The target is a Bet v I/Major latex protein domain-containing protein from Manihot esculenta.

Target sequence: MALSGKLETEVEVKVSADKAFGIFKGQMHQLPNIAPDIVHKAEIHEGNWETPGSIKHWNYTIDGNVLSLKEKVEKIDEENKSITFKIVDGEVLKLYKNMKVTVQVTAKNEETSFMKMIIDYEKAKEDSADPHSYLEFGTKVFQYIENHLLKA

Starting minibinder: MLRIIYRLIEFQAEELLRKGFIRSFKIERDDDGVSISLRLRRNAFSEEGREMRRILYELADEYNRLQ

A model of the two together, with the target as the first chain:
């Protein structure tokens, strides 16, 4: 049984890469307004929303459970429109160690882009499931972001 | 048993593709287990698309549990 793993998925969205990446880069504080049924709170713990090394505190619902976590922005690559978050605290760490989430946006054309989510993780216990629910949570967030941007 | 589950994983992924829920899939299998990557179409978020993807992930979890 493998303890280390990587999940990824990609969603096409009808918004430009710049607009989509702009949300992840500096507008994540809006997620409780954008996706209120699954993201309930977003707070800056250290730094600001656009700074590598900043720590963010989230309250969210996954599989019917209300949980919290803290993540640290590990890397922002503006040229490739990619951000990597390391999970540093939360109930999720009882299941997964060394969990990192990477979001990357690539353009399809001027008005359409792809949002990719990559989860790198190590299972804390051999009998734990892979974090498919977190991957699905992320795709729901991507859809909410698309809907938000299309209304603007 | 693992061989049968793997064939079910392949079948489920192909059905997602045939029904137009995904643009493509990638199934990687090694000594440590199986992993699945999907490129989703918009209709993947329908009730049927979500259920079919849930089934695929459950099969992958079962494969990895038995590995």
């Amino acid at each position: 049984m493998a303890l280390s793993g990587k999940l990824e998925t990609e969603v096409e969205v009808k918004v430009s890469a710049d607009k989509a990446f702009g949300i992840f880069k500096g507008q994540m504080h809006q997620l409780p307004n954008i996706a209120p049924d699954i993201v309930h709170k977003a707070e800056i713990h250290e730094g600001n929303w656009e700074t590598p090394g900043s720590i963010k505190h989230w309250n969210y619902t996954i599989d019917g459970n209300v949980l919290s976590l803290k993540e640290k922005v590990e890397k922002i690559d503006e040229e490739n429109k990619s951000i990597t978050f390391k999970i540093v605290d939360g109930e999720v760490l009882k299941l997964y160690k060394n969990m990192k989430v990477t979001v990357q946006v690539t353009a399809k054309n001027e008005e359409t882009s792809f949002m990719k989510m990559i989860i790198d993780y190590e299972k804390a216990k051999e009998d734990s499931a892979d974090p498919h629910s977190y991957l699905e949570f992320g795709t729901k967030v991507f859809q909410y972001i698309e809907n938000h941007l299309l209304k603007a | 048993m693992l061989r049968i589950i793997y064939r079910l994983i392949e079948f489920q992924a192909e059905e997602l593709l045939r029904k137009g829920f995904i643009r493509s899939f990638k199934i990687e299998r090694d000594d440590d287990g199986v992993s699945i990557s999907l490129r989703l179409r918009r209709n993947a978020f329908s009730e049927e698309g979500r259920e079919m993807r849930r089934i695929l992930y459950e099969l992958a979890d079962e494969y990895n549990r038995l590995q």

All structures and binding outcomes here are predictions from modeled interfaces, not measurements.

The first mutant swaps two residues in the binder's second strand, S35D and R39K. S35 grazes target K6, and R39 forms a salt bridge with target E10. According to the prediction, the mutant binds far better than the starting design, and it becomes the working design. D35 packs against K6 and hydrogen-bonds to its backbone. K39 still rests on E10, but the salt bridge passes to binder R23, which leaves target E12 and also packs on target F114. Binder I36 gains a backbone hydrogen bond with target E8. Tighter strand pairing may explain the gain, though neither swap can be credited alone.

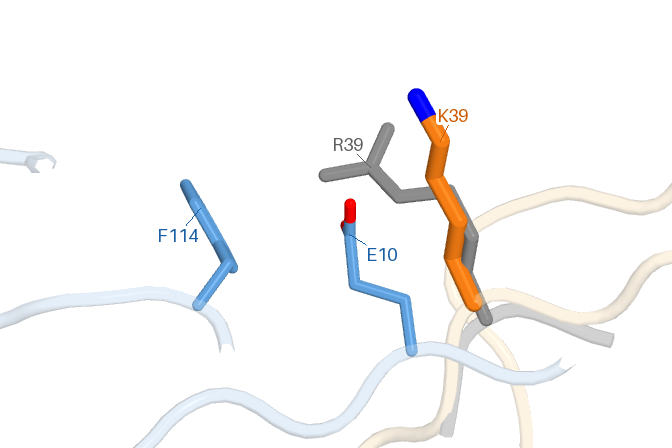
R39K near target E10 and F114, with the old side chain gray, the new one orange and target residues blue. Throughout, dashed lines are the polar contacts of just the one model drawn; some don't hold up in repeat predictions, and the text doesn't count them.

Next come E28D and R53K. Binder E28, in the first strand, has no steady target contact, while R53, in the second helix, forms a salt bridge with target E136. The predicted affinity moves downward, and both swaps are dropped. D28 makes no contact and K53 keeps the bridge, so the contacts do not explain the loss.

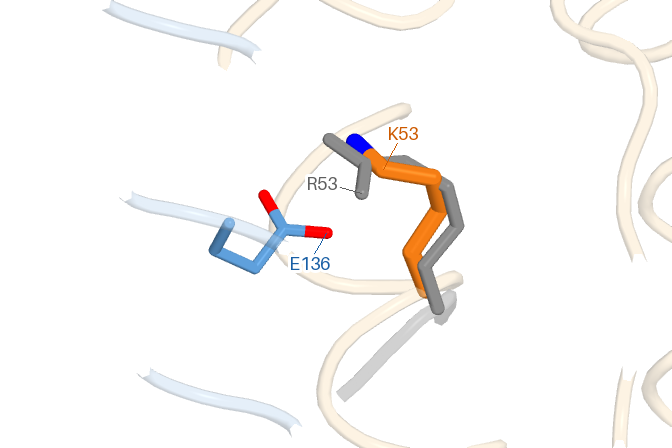
R53K beside target E136.

R54E changes a second-helix residue with no lasting target contact, and Q67V changes the binder's C-terminal residue, which brushes target M1. This mutant outperforms the working design in predicted binding and replaces it. E54 stays clear of the target, while V67 forms a backbone hydrogen bond with M1. That bond may help, although it does not involve the valine side chain.

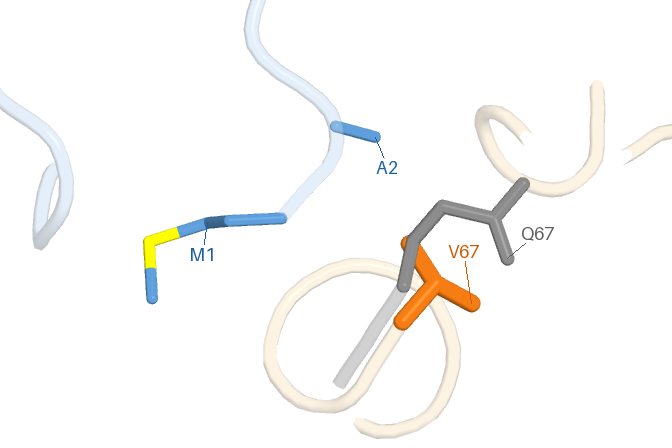
Q67V near target M1 and A2.

D32L alters a binder loop residue lightly touching target A2, and A60K a second-helix residue lightly touching target D130. The pair is expected to weaken binding greatly and is discarded. No reliable bound structure emerges. Lysine might seem a good partner for D130, but position 60 may lack room for it.

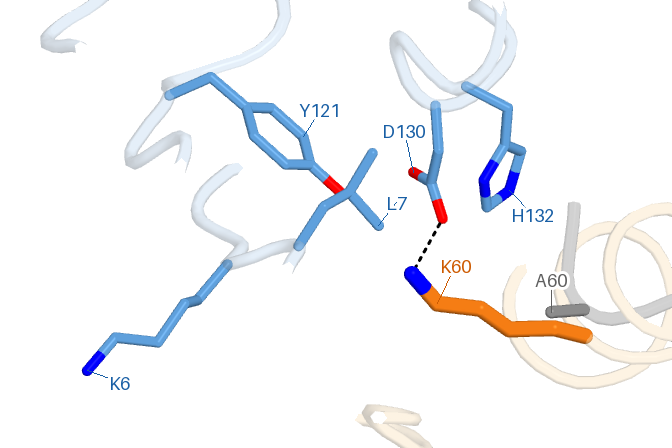
A60K amid target K6, L7, Y121, D130 and H132.

R23Q and R50K replace two binder arginines. R23, in the first strand, pairs with target E10 and lies against F114; R50, in the second helix, pairs with target E136 near the like-charged K140. The predicted advantage goes to the working design by a wide margin, so it stays. The mutant's placement is uncertain. Glutamine cannot form a salt bridge and lysine offers fewer hydrogen-bond donors than arginine, so either swap could be costly.

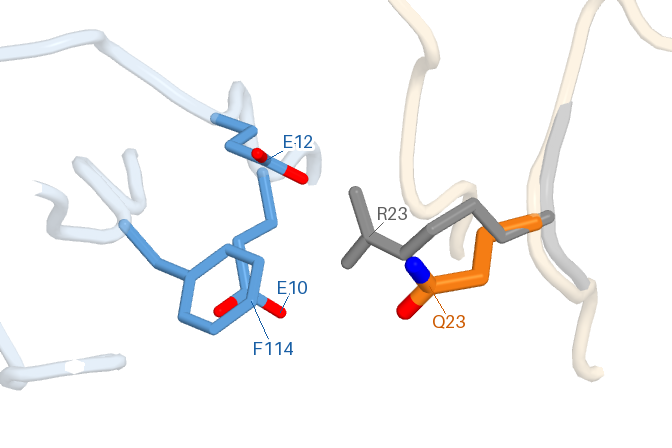
R23Q near target E10, E12 and F114.

The following mutant carries R42M and D61Y. Binder R42, in a loop, bridges to target E146 and packs on K14 despite their shared charge. D61, in the second helix, rests on target A129 and the like-charged D130, hydrogen-bonding to the latter's backbone. With these swaps in place, the binder appears in the model to fall far short of the working design, and neither is kept. It finds no dependable binding position. The lost polar bonds may matter more than any relief from repulsion.

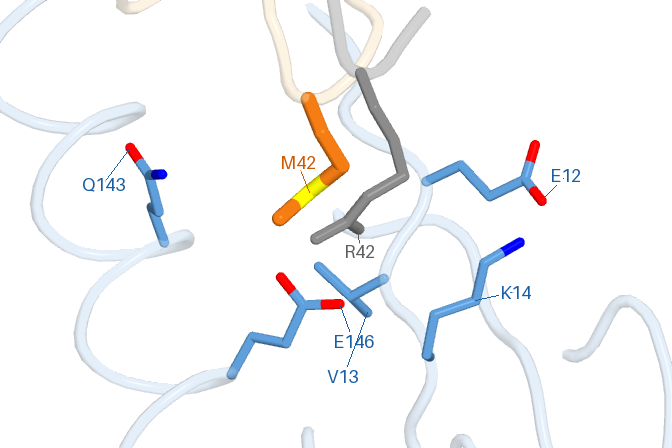
R42M near target E12, V13, K14, Q143 and E146.

F45L shrinks a binder loop residue packed against target V11, T139 and Q143. It comes with N64K in the second helix, where asparagine hydrogen-bonds to target D130 and contacts A2. The prediction has this mutant binding far worse than the working design, so it is set aside. L45 reaches only Q143. K64 forms a salt bridge with D130 and a hydrogen bond with target Y121, but sits near the positive target K123. Binder D35 and I36 also lose their bonds to target K6 and E8. The new bridge seemingly cannot offset poorer packing and looser strand pairing.

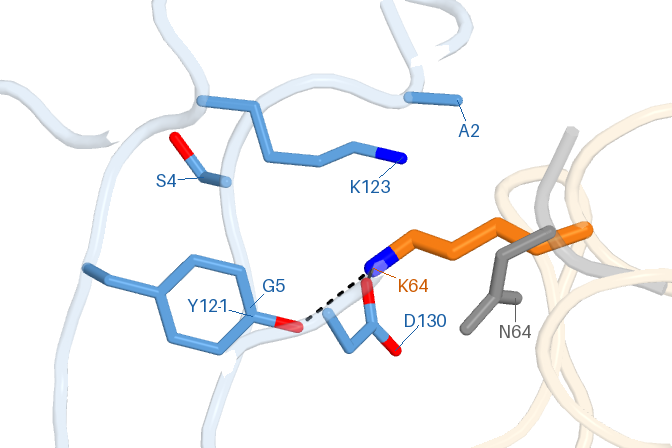
N64K among target A2, Y121, K123 and D130.

In K39N and Y57H, the binder's strand lysine starts out against target E10, and its second-helix tyrosine against target H132 and L135. Modeled affinity drops steeply, and the working design stands. The mutant cannot be placed with confidence. Both new side chains are shorter and may leave those surfaces poorly covered.

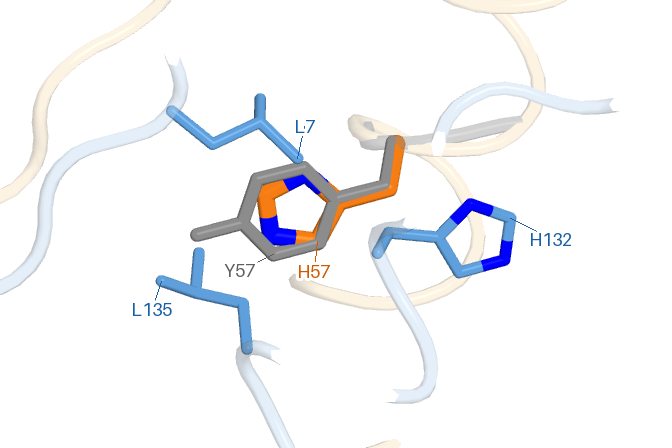
Y57H near target L7, H132 and L135, with the mutant laid onto the earlier design's pose.

A60P and R65Y both lie in the binder's second helix, where A60 just reaches target D130 and R65 just reaches target A129. This mutant greatly underperforms the working design in predicted binding and is not retained. No convincing complex is found. Proline lacks a backbone amide hydrogen and may distort the helix, though R65Y could also contribute.

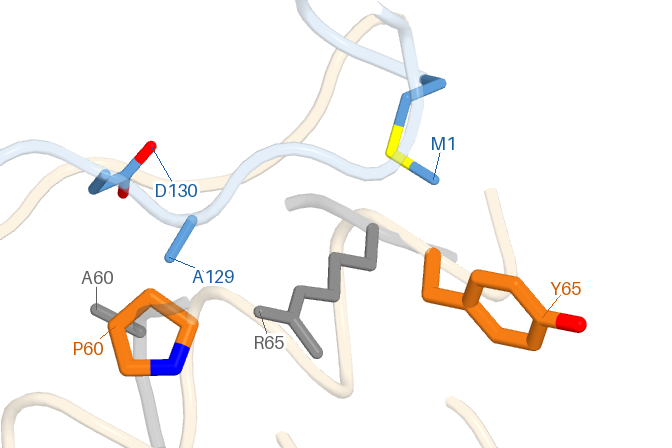
R65Y and A60P near target M1, A129 and D130.

S37N and K39Y enlarge neighbors on one face of the binder's second strand. S37 hydrogen-bonds to target E8, and K39 lies on target E10. The swaps are expected to weaken binding and are left behind. N37 bonds to the backbone of E8, while Y39 hydrogen-bonds to E8 and packs on both glutamates. However, binder D35 shifts from target K6 to L7, and I36 loses its backbone bond with E8. The larger side chains probably gain their contacts at the expense of strand pairing.

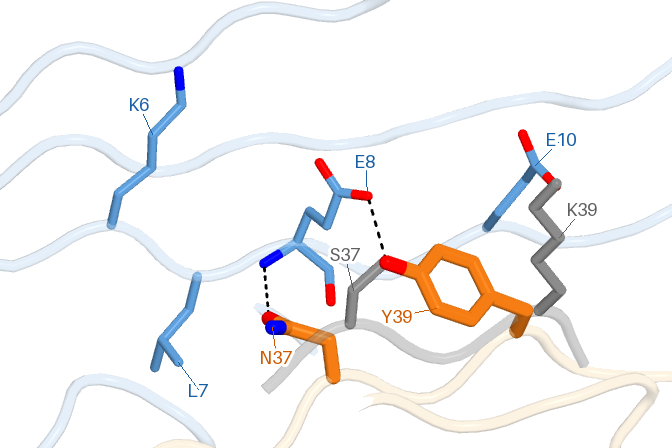
S37N and K39Y along target K6, L7, E8 and E10.

F45D puts a charge where the binder's phenyl ring meets target V11, T139 and Q143, while V67Q restores the original residue where valine's backbone bonds to target M1. The predicted comparison strongly favors the working design, which is unchanged. The mutant has no trustworthy pose. Since earlier designs docked with Q67, F45D is the likelier cause: like leucine, aspartate would cover less of this patch, and its charge is costly to bury.

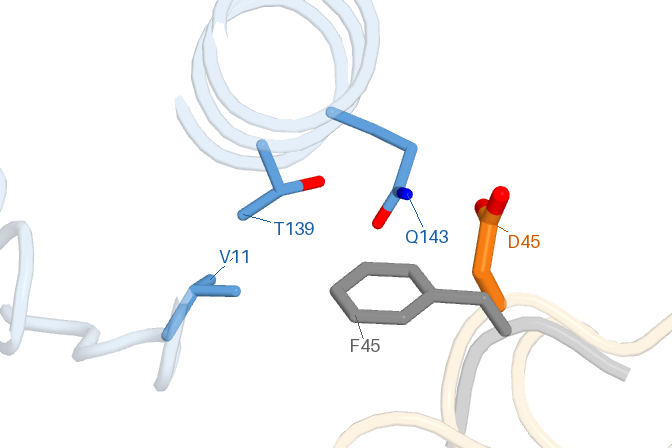
F45D facing target V11, T139 and Q143.

E15R, in the binder's first helix, and D30S, in its first strand, replace acidic residues that have no steady target contact. With both in place, the binder is predicted to outbind the working design and takes over that role. Neither new residue engages the target, so contacts offer no explanation. A less negative binder might suit this acidic target surface.

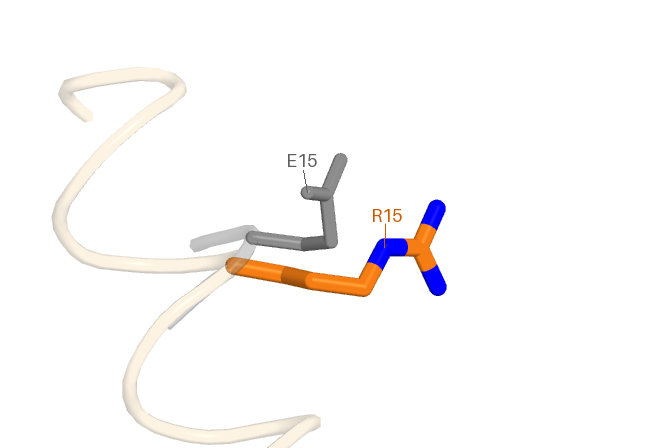
E15R, with no target residue close enough to be drawn.

E28D returns, now with E62L in the binder's second helix. Neither glutamate holds a contact with the target. According to the prediction, this mutant binds better, and it becomes the working design. The new residues also make no steady contact, leaving the gain unexplained. Tolerance of D28 here hints that R53K caused the earlier loss, although the background has changed.

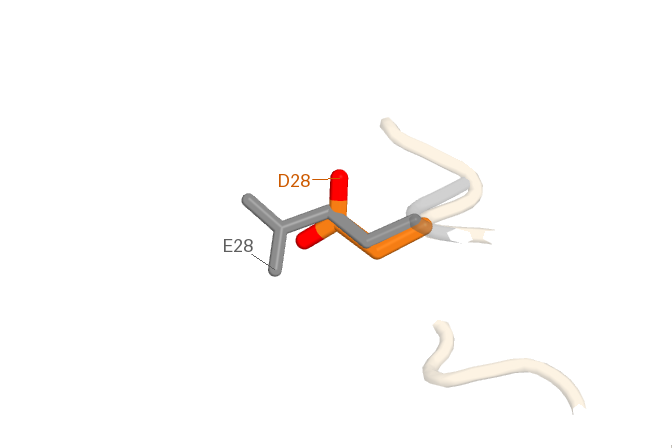
E28D, with no target residue within drawing range.

K39D and R53H change the binder residues that pack on target E10 and bridge to target E136, respectively. Computed affinity falls sharply, and both swaps are rejected. The model yields no credible arrangement of the two proteins. Aspartate would put like charge beside E10, while histidine, short and mostly neutral, is probably a poor partner for E136.

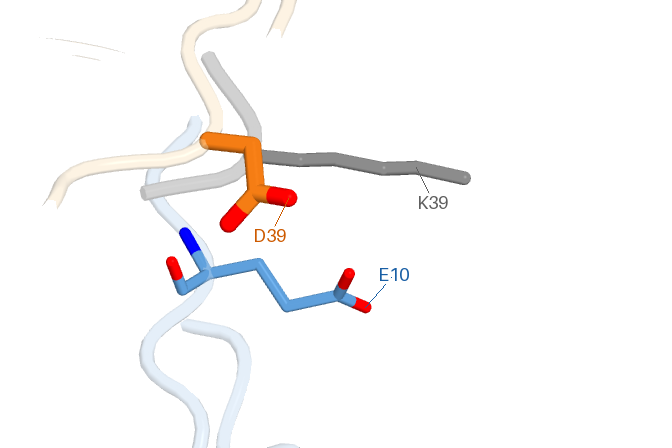
K39D beside target E10.

R53V and Y57F sit a turn apart in the binder's second helix. R53 pairs with target E136, and Y57 packs on target L7, H132 and L135. In predicted binding, this mutant trails the working design by far and is not adopted. Its position on the target is unresolved. Valine cannot form the salt bridge and is a poor helix former, so the result need not mean that tyrosine's hydroxyl is essential.

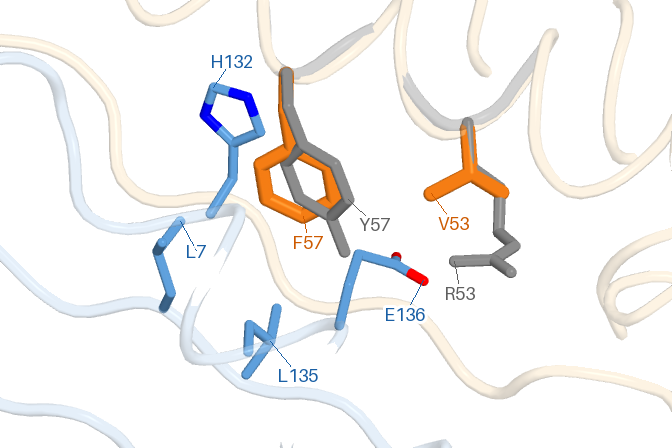
Y57F and R53V near target L7, H132, L135 and E136, with the mutant laid onto the earlier design's pose.

D35E lengthens the binder strand residue that packs on target G5 and K6 and bonds to the K6 backbone. R42L replaces the loop arginine that bridges to target E146, bonds to the E12 backbone and rests on K14. Binding is expected to weaken greatly, so the working design remains. No reliable pose results. Like methionine, leucine cannot reproduce arginine's polar bonds, and glutamate may fit poorly at position 35.

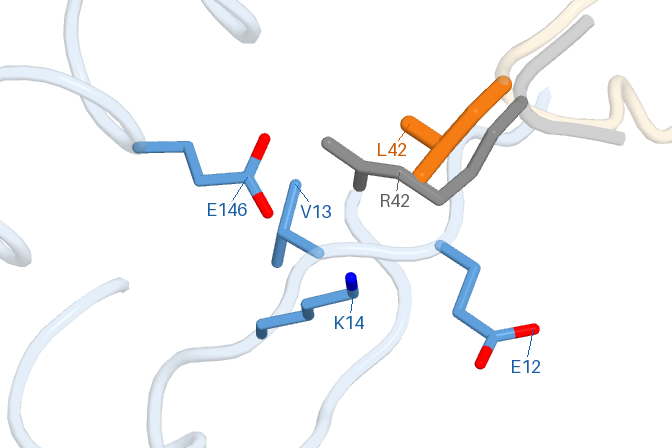
R42L near target E12, V13, K14 and E146.

R42Q and R53Q replace the binder arginines paired with target E146 and E136 by a polar but neutral side chain. The working design holds a large predicted advantage and is kept. Q42 only skims target E12 and E146, and Q53 has no steady contact. With both salt bridges gone, polarity alone seems insufficient.

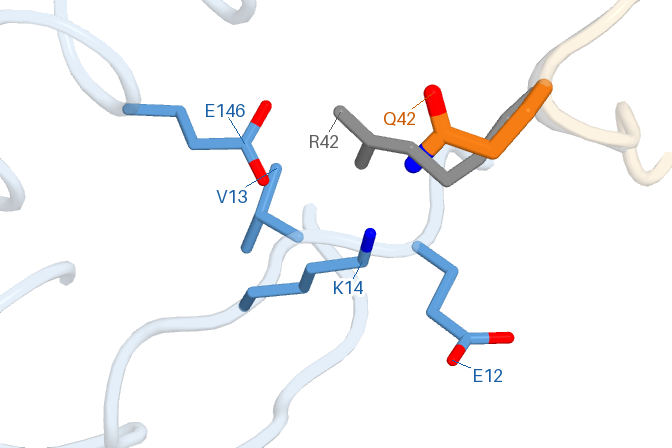
R42Q near target E12, V13, K14 and E146.

The best design overall carries E15R, E28D, D30S, S35D, R39K, R54E, E62L and Q67V. It has a confidently modeled interface and is predicted to bind far better than the start.

Final sequence: MLRIIYRLIEFQAERLLRKGFIRSFKIDRSDDGVDISLKLRRNAFSEEGREMREILYELADLYNRLV

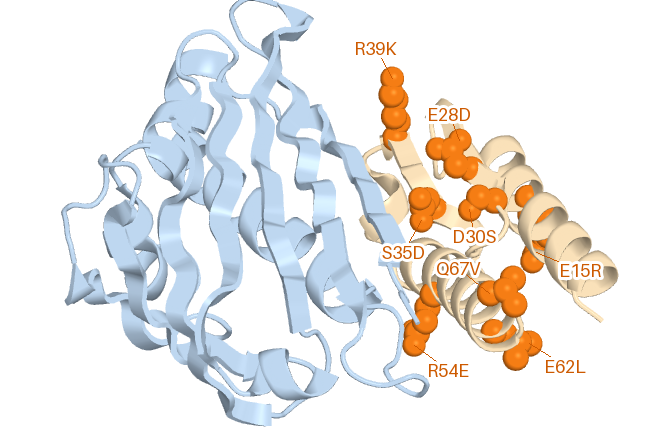
The final complex, with the target pale blue, the binder pale orange and side chains that differ from the start as orange spheres.

For this target, the predictions favor a binder strand whose residues 36, 38 and 40 pair by their backbones with target E8 and E10. Along that strand they favor aspartate at 35 against target K6, a small serine at 37 and lysine at 39. Binder arginines meet the target's glutamates: R23 at E10, R42 at E146, and R50 and R53 at E136. Aromatic rings supply the packing, with binder F45 on target V11, T139 and Q143, and Y57 on target L7, H132 and L135. Binder D61 and N64 hydrogen-bond to target D130, and D61 also bridges to K123.

Because swaps came in pairs, individual preferences remain inferences. The predictions argue against replacing those arginines, shrinking the aromatics, placing an acid at 39 or 45, putting lysine or proline at 60, or adding side-chain contacts that loosen the strand pairing.